# Substitutions in a minibinder against 3-keto-5-aminohexanoate cleavage enzyme

The target is 3-keto-5-aminohexanoate cleavage enzyme, and the binder is a helical protein of 69 residues.

Target sequence: MTAPKPDAARHERQAPLAGERQPTATPASTSAWSGNPLIVTVAPNGAYKQPRDHAALPITADALAATARACLDAGAAMLHMHIRDAQGRHSLDLQGYRAAIHRVRQAVGQALVLQITSEAAGIYRAAAQIALVEALRPEAVSVGLREFDQPEIGEAGLQRFFTGLARQRTLTQIILYDLADLRRWQDLRARAVVPQAPWSLLFVLGRYSAGQTSSPRDLLPFVTAHEGPEPWAVCAFGATENSCIAAAAALGGHARVGFENNLLCKDGSIAPDNAALVRQAVQVAQALGRPLATADDIRQWR

Starting binder: MSEEYSYFFQSAFDEFARFYENGMGLEEILEQFSERVRFFRDWLGDGADPEELERYMRRFMERFRRFVQ

Backbone model:
Amino acid sequence: MTAPKPDAARHERQAPLAGERQPTATPASTSAWSGNPLIVTVAPNGAYKQPRDHAALPITADALAATARACLDAGAAMLHMHIRDAQGRHSLDLQGYRAAIHRVRQAVGQALVLQITSEAAGIYRAAAQIALVEALRPEAVSVGLREFDQPEIGEAGLQRFFTGLARQRTLTQIILYDLADLRRWQDLRARAVVPQAPWSLLFVLGRYSAGQTSSPRDLLPFVTAHEGPEPWAVCAFGATENSCIAAAAALGGHARVGFENNLLCKDGSIAPDNAALVRQAVQVAQALGRPLATADDIRQWR
Amino acid sequence: MSEEYSYFFQSAFDEFARFYENGMGLEEILEQFSERVRFFRDWLGDGADPEELERYMRRFMERFRRFVQ
Repeated sequence: MTAPKPDAARHERQAPLAGERQPTATPASTSAWSGNPLIVTVAPNGAYKQPRDHAALPITADALAATARACLDAGAAMLHMHIRDAQGRHSLDLQGYRAAIHRVRQAVGQALVLQITSEAAGIYRAAAQIALVEALRPEAVSVGLREFDQPEIGEAGLQRFFTGLARQRTLTQIILYDLADLRRWQDLRARAVVPQAPWSLLFVLGRYSAGQTSSPRDLLPFVTAHEGPEPWAVCAFGATENSCIAAAAALGGHARVGFENNLLCKDGSIAPDNAALVRQAVQVAQALGRPLATADDIRQWR
Repeated sequence: MSEEYSYFFQSAFDEFARFYENGMGLEEILEQFSERVRFFRDWLGDGADPEELERYMRRFMERFRRFVQ
């Protein structure tokens, strides 16, 4: 039995690395990362942080758009965005999302995938989260499995929701906080409650740990138990964010960084902005010889 | 409205029970809970009812104390 040869043309798309001229000549066709460029997602605001936590936290649609531009220029391919209302409070308002998406598109065009949150934050029930996503019809969405998997929704409701996302070809990332969440996802997939589609996963490290800190070792249960075809990314709470996404990247996973989960650079200093955290992830890609994904690479999952 | 309070504090209980089960100490949990209540108070804005908030906070603390016994 002979192994298939890598296709030399697969590496024509190579994103520039920060601060370095690219070598000429060799396409990435000889790279161990052929067909699997690193996706860098920035999560620049979240539901809970306020300007008192960091002056560069983007609250308004204009600030979010400027942040998206800076993070795109730093090497991000996807923006994980929360919106805030006029008082800076977490919101799932439909018109608020339409306005913010429009404003961010003015700044970045199609160069970023725009992923909205559906996060409940103890405020929105699962039915409201579903209603927003179905009305907005976003390019991409993150779905906290435990938040949607509620008795008032039921498995029939989950099936309708996920089937709708699959039919619309919405880029959908499933947020998993622990091994129990992963096992629940696998069960729903195995029983076809969640239909076949190009789903992706986010493993969240450290959210529920003492001190809300993470370790690269927290990744091991997820990677060991994950047997499905879904690509996956890591989001890691606290100052070890860069170490955790480096482990994810080395294992063939992807990275989410940003002020939603971490305000600190790898050296323990306060990051001046979200783009600084994106540049750290780009340096991880450089160290691995792994090219960066573009927004169009992500859209090809559809 | 009391349904919003009930939902928020039940969601908080589920979350902080996970913190406790994952080894977060009670002092840290109380600090995090205070921050989460501040988040909710801010979200309610002018509609926040201080007496209703205090009532639900007391119920949470009583329930959580029994949970950790």

The site consists mostly of target loops, including A47–Y48, R89–H90, A121–R125, Y177–D178 and R207–Q212, with R146 on a helix. All structures and binding effects here come from prediction, not laboratory measurement. Each variant is built from, and compared with, the best design so far.

## Y7→E

Q: Does Y7→E, in the binder's first helix, favour or disfavour binding?

A: It strongly disfavours predicted binding. Tyrosine lies along target G122–R125 and hydrogen bonds to the backbone of Y124. Glutamate forms a salt bridge with target R125 but loses the rest, and an ion pair is apparently poor compensation for the ring's broad contact. The starting design stays.

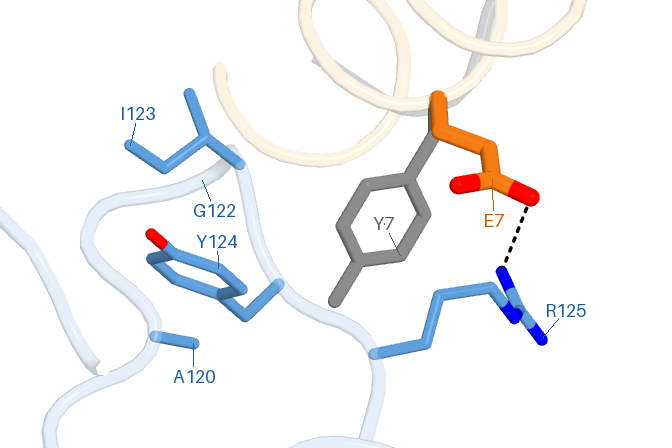
Y7→E beside target G122–R125, with the old side chain gray, the new one orange and target residues blue. Each close-up shows one of several predicted models, with close polar atoms joined by dashes; the text goes by what most predictions agree on, which may be fewer bonds.

## G23→D, E28→D and F39→Q

Q: What consequence do G23→D, E28→D and F39→Q have for binding?

A: Predicted binding becomes much weaker. Beforehand, the binder's loop residue G23 grazes target A210. In its second helix, E28 hydrogen bonds to the backbone of target G211, and F39 rests against target Y48, H90, A121 and I123. The variant cannot be placed reliably on the target, so its contacts are unknown and no single substitution can be blamed. All are dropped.

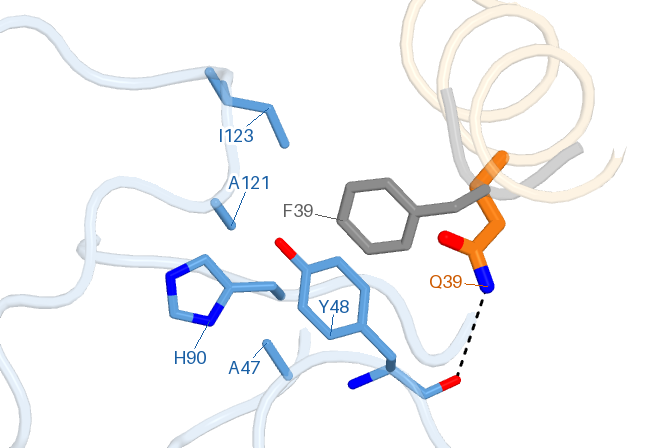
F39→Q with target Y48, H90, A121 and I123.

## Y7→F

Q: After Y7→F, does the binder bind more or less avidly?

A: More avidly, the prediction suggests. Phenylalanine still covers target G122–R125, although the hydrogen bond to Y124 disappears. The ring therefore seems to matter more than the hydroxyl, which may not repay the cost of shedding its water. F7 is carried forward.

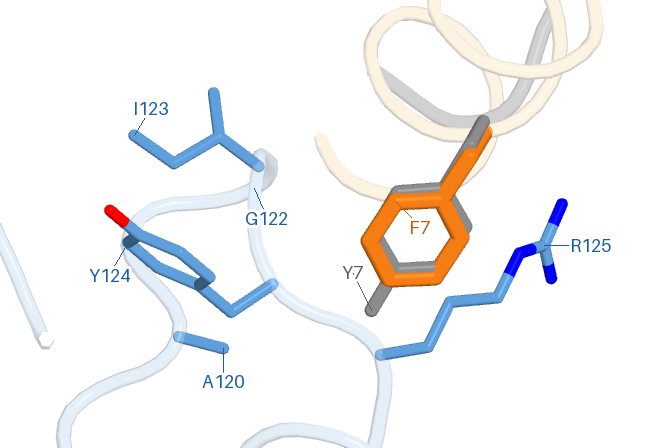
Y7→F against target G122–R125.

## G23→K, E28→K and F39→L

Q: Does the variant with G23→K, E28→K and F39→L gain or lose affinity?

A: It loses a great deal of predicted affinity. Binder K23, like glycine, only brushes target A210. K28 lacks glutamate's hydrogen bond to target G211, and L39 gives up the ring's packing for light contact with target Y48 and Q50. Binder W43 also loses its bond to the backbone of target H90.

New interactions, including a salt bridge from binder E35 to target R52, apparently fall short of compensating. Added positive charge may suit this arginine-rich site poorly, but the substitutions cannot be judged separately. None is kept.

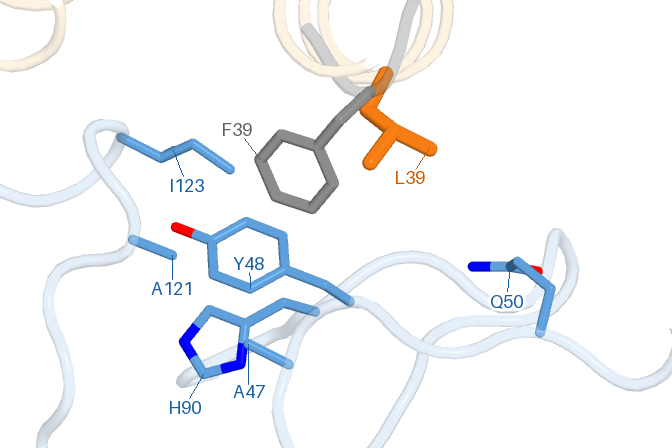
F39→L near target Y48, Q50, H90 and I123.

## F7→M

Q: How does F7→M rate as a modification to binding?

A: Harmful, according to the model. Methionine reaches target I123–R125 but misses G122, while binder W43 loses its packing with target R89 and its bond to H90. A flexible hydrophobic chain seems to fit this loop less well than a flat ring. F7 stays.

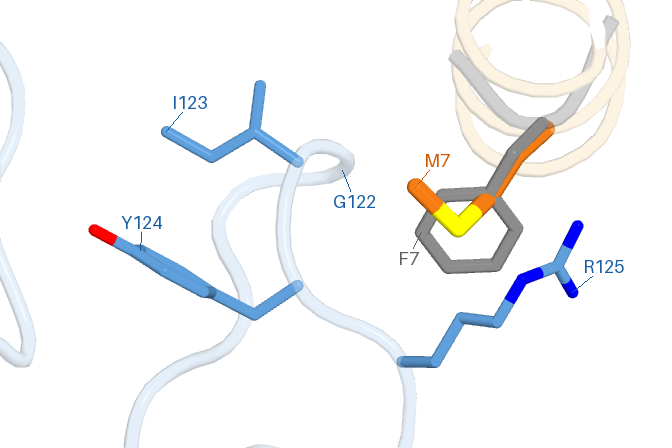
F7→M alongside target G122–R125.

## E3→Q

Q: Is binding worse or better with E3→Q?

A: Neither; predicted binding is about the same. Near the start of the binder's first helix, glutamate only skims target R125. Glutamine adds a backbone hydrogen bond with it, and binder Q32 bonds to target Q212, without evident benefit. E3 stays.

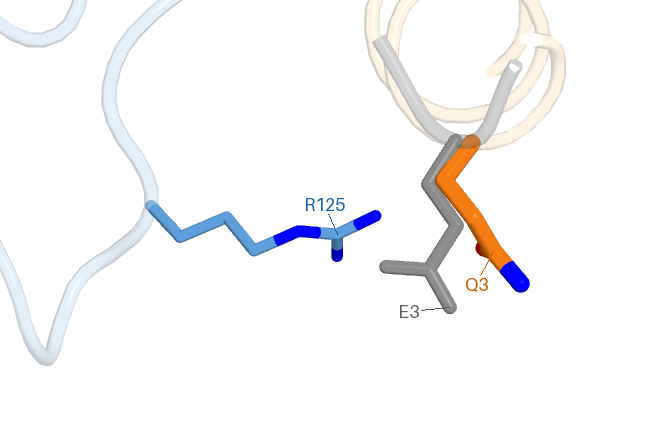
E3→Q next to target R125.

## F40→V

Q: Does F40→V, in the binder's second helix, favour or disfavour binding?

A: It disfavours binding in the prediction. Phenylalanine leans on target I123, whereas the shorter valine makes no lasting contact. Binder F8 picks up contact with I123, but both F7 and F8 lose target G122. The larger side chain probably helps seat its neighbours, and F40 is retained.

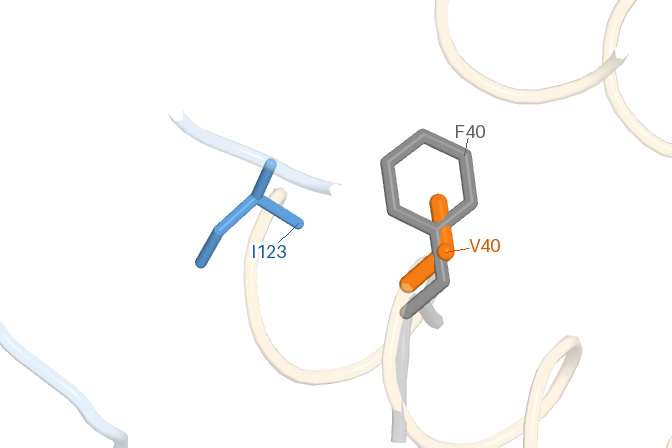
F40→V near target I123.

## E4→Q, R18→Y and P50→E

Q: What do E4→Q, R18→Y and P50→E together do to binding?

A: Binding is predicted to become stronger. In the binder's first helix, Q4 hydrogen bonds to the backbone of target I123, where glutamate had no stable contact. Y18 keeps arginine's packing against target R146 and Y208, removes a positive charge beside R146 and hydrogen bonds to target D178. Binder position 50, in the third helix, makes no lasting contact in either form.

Less repulsion and new hydrogen bonds could explain the gain, though no substitution can be credited alone. All three are carried forward.

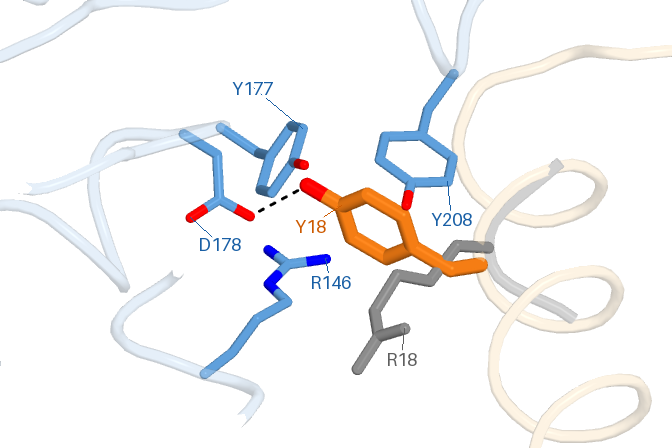
R18→Y among target R146, Y177, D178 and Y208.

## Y18→V, N22→L and G23→Q

Q: With Y18→V, N22→L and G23→Q, does the binder bind more or less avidly?

A: Far less avidly, by prediction. Binder V18 loses tyrosine's contacts with target R146, Y208 and D178. L22 skims target Y208 much as asparagine did, and Q23 loses glycine's faint contact with A210. Removing the tyrosine is a plausible cause, but it is not tested alone. The variant is set aside.

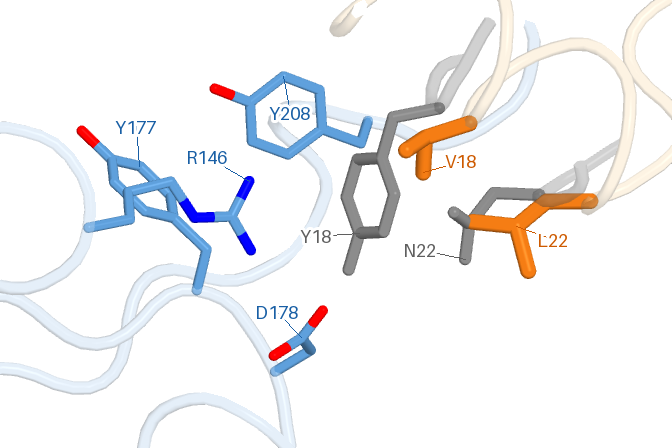
Y18→V and N22→L near target R146, D178 and Y208.

## E15→A

Q: Does the E15→A variant gain or lose affinity?

A: Its computed affinity falls sharply. Glutamate, in the binder's first helix, forms a salt bridge with target R207 and lies against Y208. Alanine merely grazes Y208, and binder R36 loses its packing with target Y48. Both charge and reach probably matter here, and E15 stays.

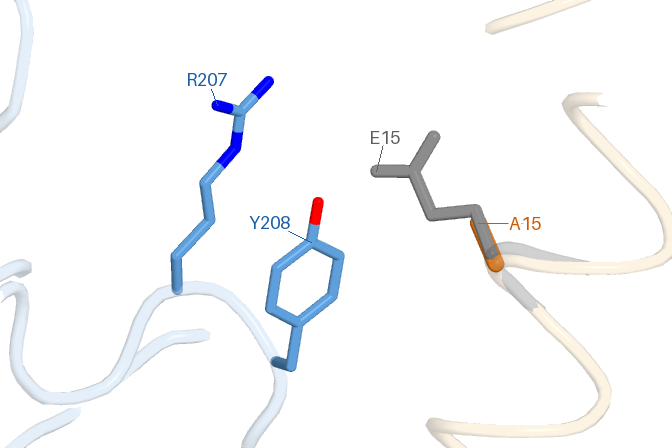
E15→A facing target R207 and Y208.

## F19→A

Q: How does F19→A, also in the first helix, rate for binding?

A: Beneficial, the model indicates. Phenylalanine touches target Y208 and Q212, and alanine keeps only Y208. However, binder M24 now settles against target Y208 and S209, and binder Q32 against Q212. Removing the ring may let this loop nestle closer. A19 is carried forward.

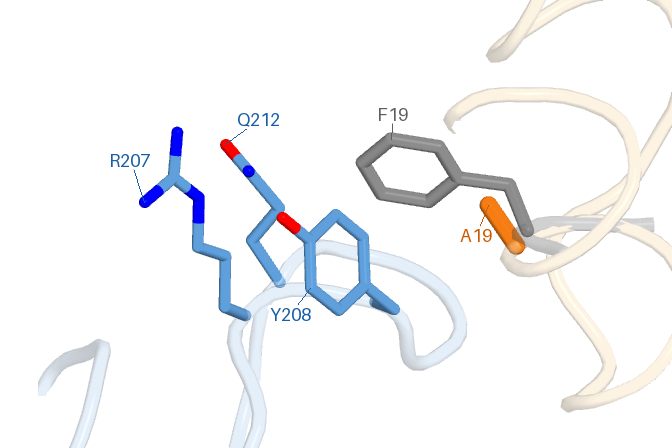
F19→A beside target R207, Y208 and Q212.

## F39→L

Q: Is binding worse or better with F39→L alone?

A: Neither; it is modelled as essentially unchanged. Leucine keeps target Y48 and adds Q50, but leaves H90, A121 and I123. A backbone hydrogen bond with target R89 passes from binder W43 to D42. The contacts do not explain why the lost packing costs so little.

This suggests that leucine alone did not cause the earlier drop with K23 and K28, although the binder has changed since. F39 stays.

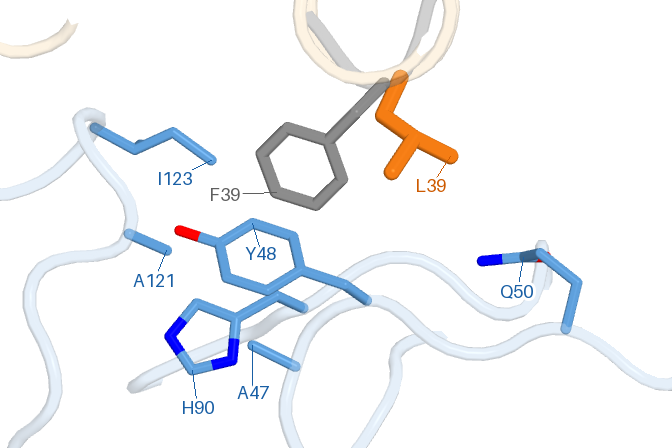
F39→L with target Y48, Q50, H90 and I123.

## F39→W

Q: Does F39→W favour or disfavour binding?

A: It is predicted to do neither. Tryptophan preserves phenylalanine's contacts and adds a hydrogen bond to the backbone of target A47. The position seems to accept hydrophobic side chains of varied size without rewarding extra bulk. F39 again stays.

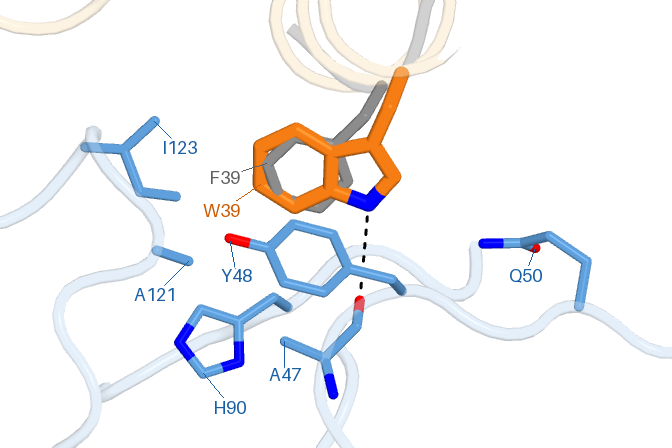
F39→W among target A47, Y48, H90, A121 and I123.

## G23→D

Q: What consequence does G23→D alone have for binding?

A: Essentially none is predicted. Like glycine, aspartate only brushes target A210 from the binder's loop. The earlier loss with D23 thus more likely involves E28→D, F39→Q or the combination, though that variant has a different parent. G23 is retained.

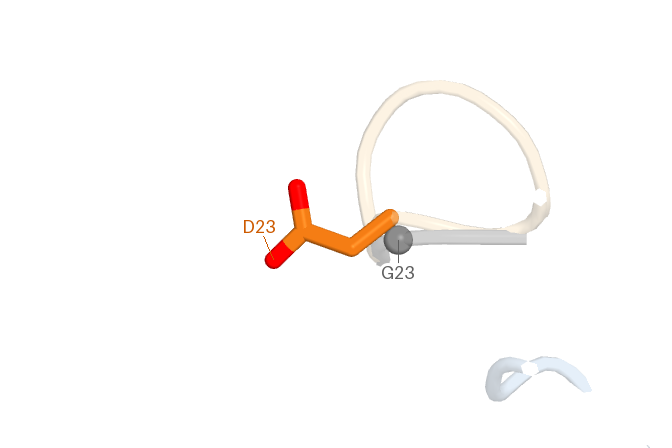
G23→D, with no target residue close enough to be drawn.

## The resulting design

The best design overall carries E4→Q, Y7→F, R18→Y, F19→A and P50→E. It is predicted to bind far better than the start, with a confidently modelled interface.

Final binder: MSEQYSFFFQSAFDEFAYAYENGMGLEEILEQFSERVRFFRDWLGDGADEEELERYMRRFMERFRRFVQ

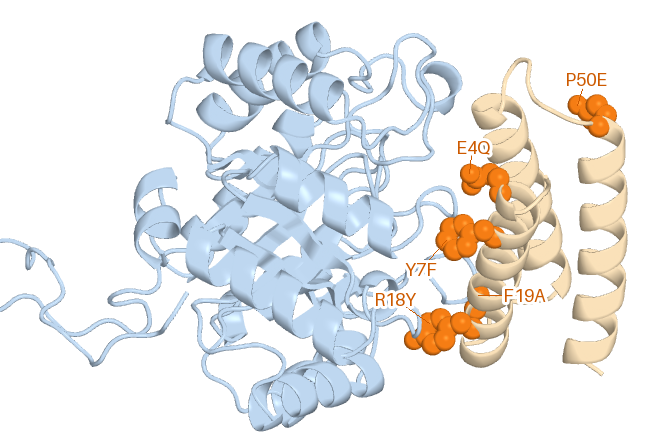
The final complex, with the target pale blue, the binder pale orange and side chains that differ from the start as orange spheres.

## What this target wants from a binder

Along target G122–R125, the predictions favour phenylalanine at binder position 7, supported by F8 and a bulky F40. Around target Y208, they favour glutamate at 15, although its salt bridge to R207 is absent from the final model, and a small residue at 19. Y18 and Q4 supply hydrogen bonds, but their benefit is seen only together with E50.

Binder position 39 accepts phenylalanine, leucine or tryptophan against target Y48. E28 and W43 bond to the target's backbone, though neither is tested alone. Positions 3 and 23 tolerate the single substitutions tried.

The predictions argue against replacing the ring at 7 with a charged or flexible chain, shrinking 15 or 40, and assuming that an extra hydrogen bond or salt bridge must help.